The target is the bacteriophage Gp15 protein.

Target sequence: MFNVMLDELPDMWEGFPIDTDFRIGVQISQIMEDKDLSDNEKWGTSAELLFRGIRPDPPYYYDAIMWFLQEWNHDNNKKSKDRTRVLDYDIDQWRLYSAFKAQYGIDLNTVNMHYWQFMGMLTTLNECAFTRVVDVRLKKLRSNMTKEENQILKDQKTIYGLEQPQEQISEDEKVKKREALELFEKMRKAQS

Starting minibinder sequence: MTLDDIKSDDQEFTPAEAREIIADAVDDPEGLLRLADEVAGGESTGLQIRRLILRHHLASEFAR

Co-folded model of the target and the binder:
Amino acid sequence: MFNVMLDELPDMWEGFPIDTDFRIGVQISQIMEDKDLSDNEKWGTSAELLFRGIRPDPPYYYDAIMWFLQEWNHDNNKKSKDRTRVLDYDIDQWRLYSAFKAQYGIDLNTVNMHYWQFMGMLTTLNECAFTRVVDVRLKKLRSNMTKEENQILKDQKTIYGLEQPQEQISEDEKVKKREALELFEKMRKAQS
Amino acid sequence: MTLDDIKSDDQEFTPAEAREIIADAVDDPEGLLRLADEVAGGESTGLQIRRLILRHHLASEFAR
């Protein structure tokens, strides 16, 4: 269990030295979202960026890449079914640059910073232009909203929306979500 | 309640309100359970709720 206050930020994966600069994480993230690349091309290109010379055997690339991209997060959502993209490093570049400068005094164009530090700070940003765009990307059109409210949201999503993954929500996943909500309602009533 | 109901970083929400906001923004059943558990212990600020939701989605973008 990683704790940023107690543990050293990693500079190796399974004994293989890695380049941990946040720009490496940004580039790997962009490779993973590139629709023109096959899975093998994504893993191979990402491994060339991540490892400093000596690399593990290719069957391990996926594990190393996903570890680097995800293990900053103590919740670790390896099998998540959420489809909504909330961040694009090209589209959001100035929102992120401005937010880090304004809130932390950090110039993302010049700083040396570990990717896990960057992700930790990104997820703790106070309200700003970037977080408001994320809200627009996450908000859903609803039948109980006025026609005006729905049109405003549609216009906002046209401006700020990101392309979503092609995966469909299975019937089993819908049932699990309903069951989770029912459980939390029971817990909420038990607390009162 | 939805993300739109968070008007400031320091606005406070009960566990039930926080769960409602999270359930609106998170479709993954296992993710929903984890995040709802994180807010079950007491009042959450708007910042904390946004942070949990953002973190979940950033971690999820590359999941298979």
């Amino acid at each position: 269990m990683f704790n940023v206050m107690l543990d050293e930020l990693p500079d190796m994966w399974e004994g293989f030295p890695i380049d941990t600069d946040f720009r490496i994480g940004v580039q790997i993230s962009q490779i993973m979202e590139d629709k023109d690349l096959s899975d093998n091309e994504k893993w191979g290109t990402s491994a060339e960026l991540l490892f400093r010379g000596i690399r593990p055997d290719p069957p391990y690339y996926y594990d190393a890449i996903m570890w680097f991209l995800q293990e900053w997060n103590h919740d670790n959502n390896k099998k998540s079914k959420d489809r909504t993209r909330v961040l694009d490093y090209d589209i959001d570049q100035w929102r992120l640059y401005s937010a880090f400068k304004a809130q932390y005094g950090i110039d993302l164009n010049t700083v040396n910073m570990h990717y896990w530090q960057f992700m930790g700070m990104l997820t703790t940003l106070n309200e700003c232009a970037f977080t408001r765009v994320v809200d627009v990307r996450l908000k859903k059109l609803r039948s109980n909203m006025t026609k005006e409210e729905n049109q405003i949201l549609k216009d906002q999503k046209t401006i700020y929306g990101l392309e979503q993954p092609q995966e469909q929500i299975s019937e089993d996943e819908k049932v699990k979500k309903r069951e989770a909500l029912e459980l939390f309602e029971k817990m909420r009533k038990a607390q009162s | 309640m939805t993300l739109d109901d968070i008007k400031s970083d320091d606005q406070e929400f009960t566990p039930a309100e926080a769960r409602e906001i999270i359930a609106d923004a998170v479709d993954d059943p296992e993710g929903l359970l984890r995040l709802a558990d994180e807010v079950a212990g007491g009042e959450s600020t708007g910042l904390q709720i946004r942070r949990l939701i953002l973190r979940h989605h950033l971690a999820s973008e590359f999941a298979r």

All structures and binding effects described here are computed predictions, not measurements.

## Step 1: R51N and H56Y

Carrying R51N and H56Y, the binder is predicted to bind the target far less readily. In the starting design, Arg51 of the binder's third helix rests against target Thr124, while His56, in the same helix, packs against target Asp82 and hydrogen bonds to it. The variant has no reliable bound arrangement, and the two replacements cannot be judged separately. The starting design remains the running best.

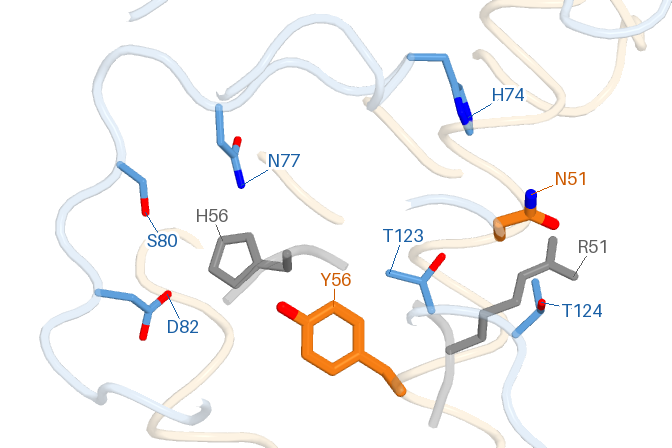
R51N and H56Y overlaid on the earlier pose near target Thr124 and Asp82, with old side chains gray, new ones orange and target residues blue. Throughout, dashed lines are the polar contacts of just the one model drawn; some don't hold up in repeat predictions, and the text doesn't count them.

## Step 2: D27N

The predicted verdict on D27N is much weaker binding. Binder Asp27, in the loop after the first helix, forms a salt bridge with target Lys140 and a backbone hydrogen bond to target Asp82. Asparagine keeps the shape but drops the charge, and the binder no longer docks convincingly. Attraction to Lys140 apparently outweighs any repulsion from Asp82.

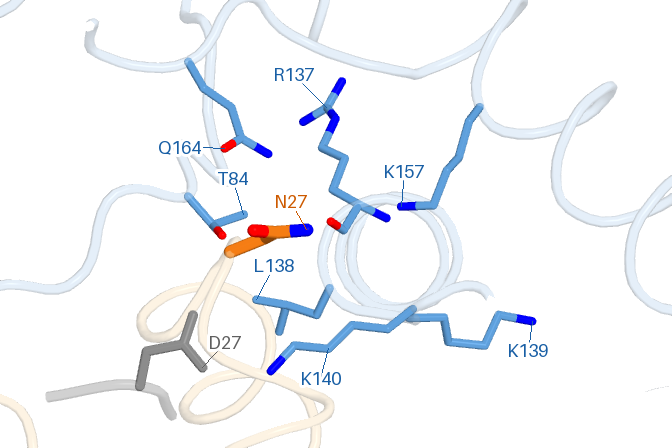
D27N overlaid on the earlier pose, with target Leu138, Lys139 and Lys140.

## Step 3: L54H

Here L54H is examined, and predicted binding is greatly diminished. Leu54, in the binder's third helix, lies against target Val134. A polar imidazole is probably a poor partner for that aliphatic side chain, and no dependable pose emerges.

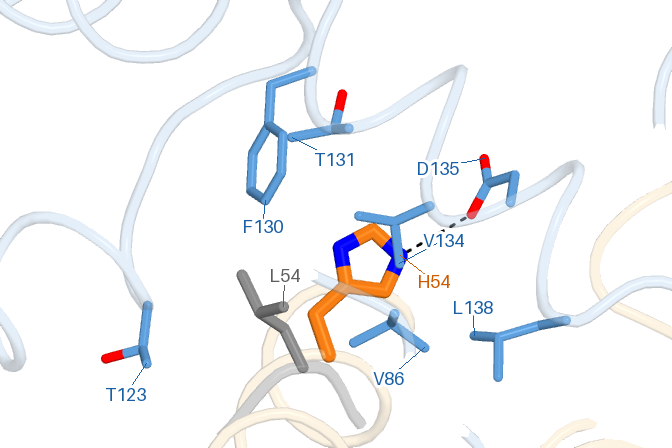
L54H with target Phe130, Val134 and Leu138.

## Step 4: H56L

With H56L, the binder is expected to bind far less avidly. Leucine cannot reproduce the hydrogen bond from binder His56 to target Asp82, and the binder's placement becomes uncertain. Since the variant with tyrosine also fared badly, the site may need histidine's combination of polarity and compact shape.

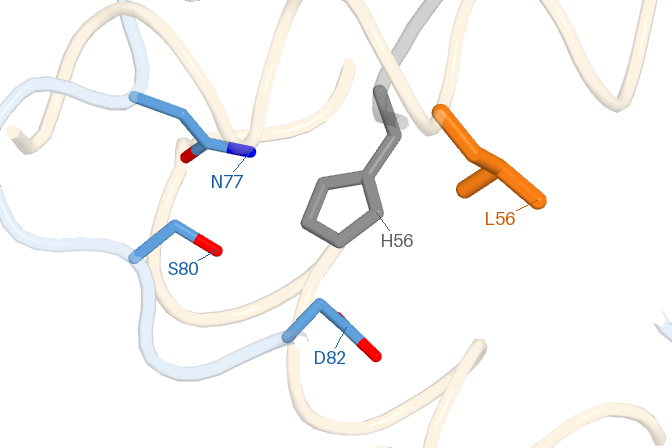
H56L overlaid on the earlier pose, with target Asn77, Ser80 and Asp82.

## Step 5: V26H

Owing to V26H, the modelled complex weakens sharply and has no well-defined pose. Binder Val26 only grazes target Asp82, so its contacts do not explain the loss. Histidine might disturb the loop that also carries Asp27.

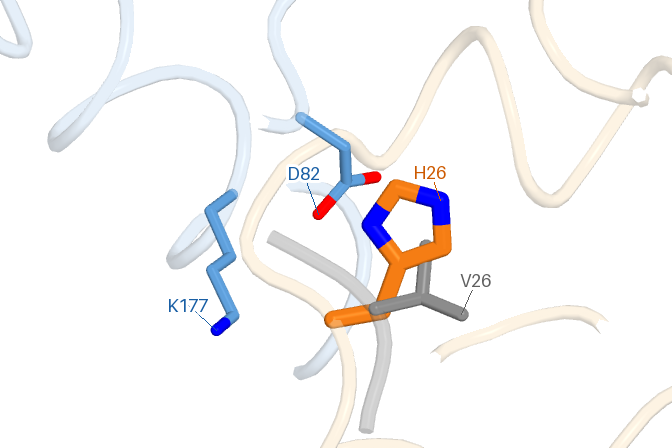
V26H overlaid on the earlier pose, with target Asp82 and Lys177.

## Step 6: R50N

If R50N is made, the binder is predicted to bind much worse. Arg50, in the binder's third helix, forms a salt bridge with target Asp135. Short, neutral asparagine cannot supply that pairing, which plausibly explains why no trustworthy complex is found. The running best is still the starting design.

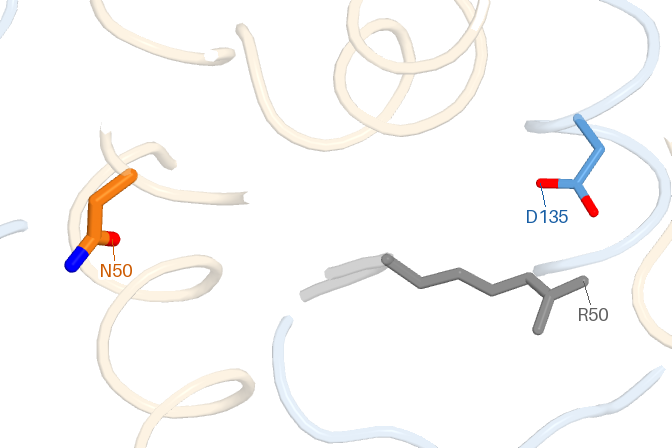
R50N overlaid on the earlier pose, with target Asp135.

## Step 7: R51Q and E61R

Bearing R51Q and E61R, the binder is predicted to bind more readily. Binder Gln51 keeps arginine's packing against target Thr124 and adds hydrogen bonds to the backbone of Thr124 and Leu125. At the end of the same helix, binder Glu61 no longer places a negative charge beside target Glu33, although the new arginine makes only glancing contact. Elsewhere, binder Ala23 gains contacts with target Lys177 and Leu181.

Either the new hydrogen bonds or the relief of repulsion could account for the gain. Both replacements enter the running best.

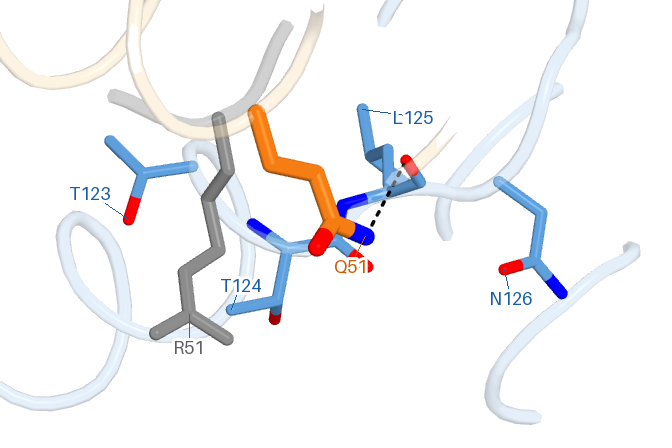
R51Q with target Thr123, Thr124, Leu125 and Asn126.

## Step 8: L47A

For L47A, the computed verdict is improved binding. Leu47, in the binder's third helix, packs against target Asn126, whereas alanine scarcely reaches it. Binder Gln51 now hydrogen bonds to Asn126 and packs against target Thr123. Removing a bulky nonpolar group beside this polar loop may let the helix settle more favorably. L47A is carried forward.

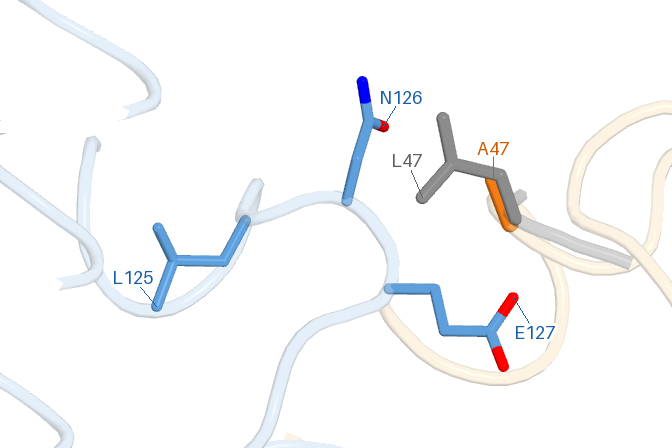
L47A with target Leu125, Asn126 and Glu127.

## Step 9: L32F and L58I

This step examines L32F and L58I, which together greatly diminish predicted binding. Leu32, in the binder's second helix, lightly brushes target Lys177 and Leu181, and phenylalanine finds no stable contact. Leu58, in the third helix, nestles among target Trp72, Leu87, Met119 and Leu122. Isoleucine loses Met119 and meets Thr123 instead, and the binder shifts on the target. Branching close to the backbone may suit this pocket poorly, but the phenylalanine could also be responsible. Neither is retained.

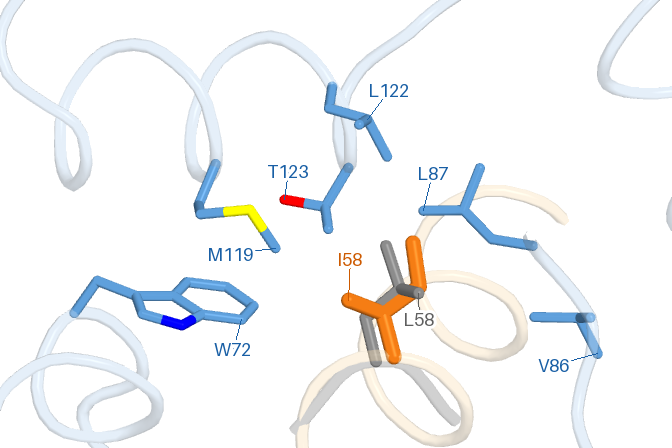
L58I with target Trp72, Leu87, Met119, Leu122 and Thr123.

## Step 10: A23E

With A23E, the binder is expected to bind less avidly. Ala23, in the binder's first helix, touches target Leu181 and makes a backbone hydrogen bond to target Lys177. Glutamate keeps the packing but loses the hydrogen bond, and forms no salt bridge with the lysine. The larger side chain may hinder the backbone's close approach, and alanine stays.

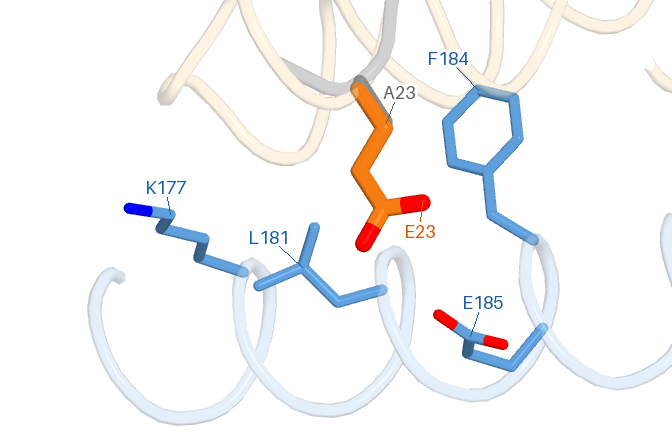
A23E with target Lys177, Leu181, Phe184 and Glu185.

## Step 11: R34E

After R34E, the modelled complex is about as strong as before. Arg34, in the binder's second helix, forms a salt bridge with target Asp75, while glutamate makes only marginal contact with Asp75 and Asn76. Tolerance of a charge reversal suggests that this bridge contributes little overall. The running best is unchanged.

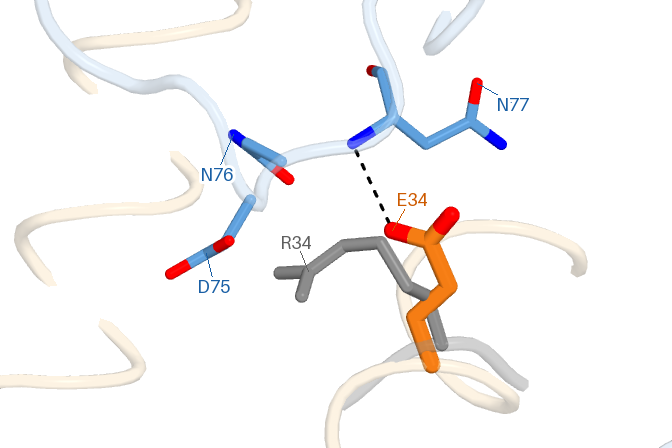
R34E with target Asp75, Asn76 and Asn77.

## Step 12: R50E

If R50E is made, the binder is expected to bind far worse. Binder Arg50 both packs against and pairs with target Asp135. Glutamate would set like charges together, and no credible pose results. Neutral asparagine also caused a large loss, so the positive charge itself appears to matter, and arginine stays.

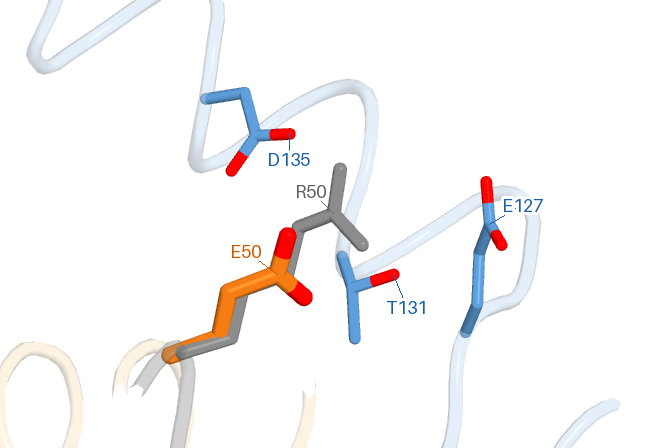
R50E overlaid on the earlier pose, with target Glu127, Thr131 and Asp135.

## Step 13: R34I

Given R34I, the binder is predicted to bind more readily. Binder Ile34 gives up the salt bridge to target Asp75 and packs against target Asn77. Nearby, binder Asp28 gains a backbone hydrogen bond to target Asp82, though it also approaches the like-charged Glu173, and binder Pro29 meets target Lys177. Glutamate also removed the bridge, without benefit, so isoleucine's packing is the likelier source of the gain. R34I joins the running best.

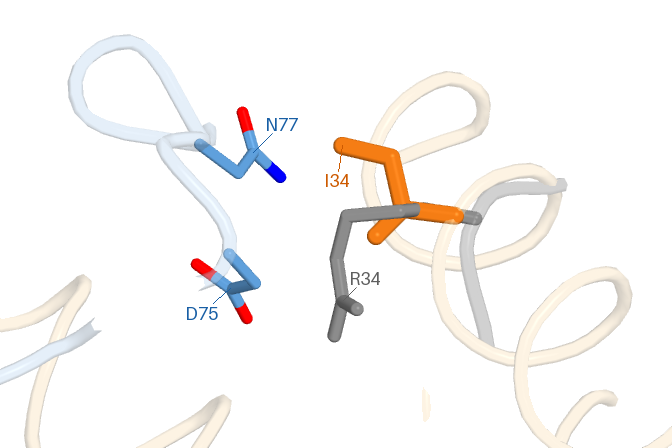
R34I with target Asp75 and Asn77.

## Step 14: L3A and R19N

The predicted verdict on L3A with R19N is much poorer binding. Leu3, in the binder's N-terminal loop, covers target Asp135 and Leu138, and Arg19, in the first helix, lies against target Phe184. Both replacements shorten a packing side chain, and the complex loses its defined pose. Either could be responsible, and neither is kept.

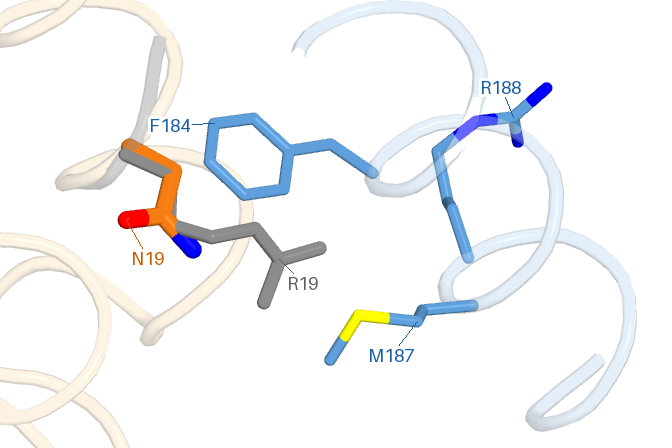
R19N overlaid on the earlier pose, with target Phe184, Met187 and Arg188.

## Step 15: R64T

Here R64T is examined, and predicted binding is essentially unaffected. The binder's C-terminal Arg64 forms a salt bridge with target Asp39 and rests on Tyr62, whereas threonine only skims target Tyr62 and Arg83. Contacts at a potentially mobile chain end may be worth little. The running best keeps arginine.

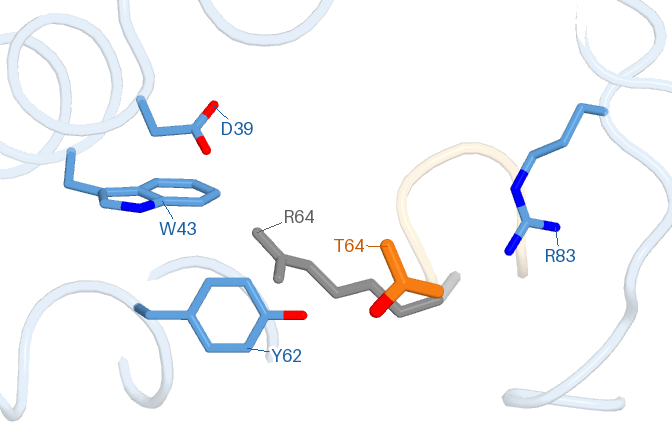
R64T with target Asp39, Trp43, Tyr62 and Arg83.

## Step 16: I53W

With I53W, the binder is expected to bind far less avidly. Ile53, in the binder's third helix, makes only slight contact with target Leu138, and the tryptophan variant adopts no convincing pose. Lost contacts hardly explain this, but the large indole may crowd the interface or the binder's own fold. It is not retained.

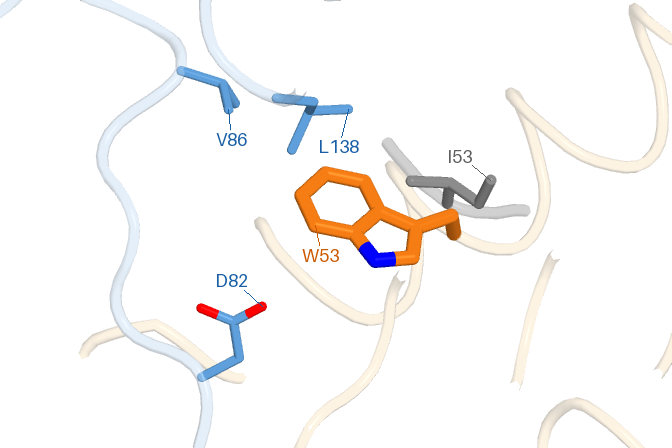
I53W overlaid on the earlier pose, with target Asp82, Val86 and Leu138.

## What the predictions favor

The best design overall is that of step 13, combining R34I, L47A, R51Q and E61R. Its interface is confidently modelled, and it is predicted to bind far better than the starting design.

Final sequence: MTLDDIKSDDQEFTPAEAREIIADAVDDPEGLLILADEVAGGESTGAQIRQLILRHHLASRFAR

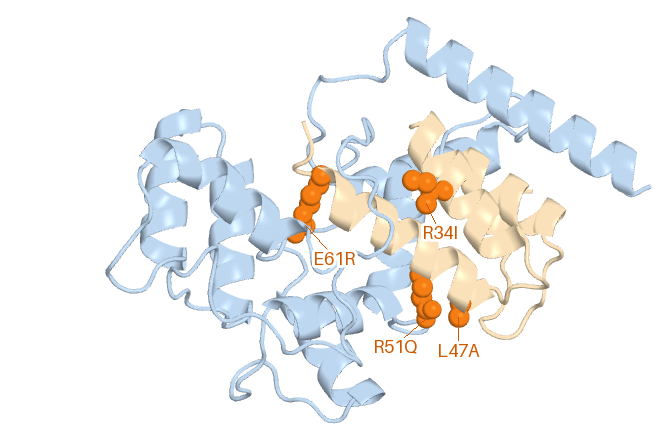
The final complex, with the target pale blue, the binder pale orange and the side chains that differ from the start as orange spheres.

The binder's third helix carries much of the modelled interface. The predictions favor leucine at position 54 against target Val134, a positive side chain at 50 for target Asp135, and histidine at 56 for target Asp82. Outside that helix, they favor an acid at 27 for target Lys140. Binder Leu58 fills the hydrophobic pocket around target Trp72, and binder Phe62 packs against target Met32, Met66 and Leu69, although neither is tested alone.

Around this core, the predictions favor alanine at binder positions 23 and 47 and a nonpolar isoleucine at 34. Gln51, which bonds to the target's backbone, and Arg61, which replaces an acid near target Glu33, are supported as a pair. The salt bridges from positions 34 and 64 appear dispensable. The changes to avoid are removing the charge at 27 or 50, exchanging His56 for leucine, placing a polar ring at 54, and introducing larger side chains at 23, 26 or 53, where modest contact with the target does not imply room to spare.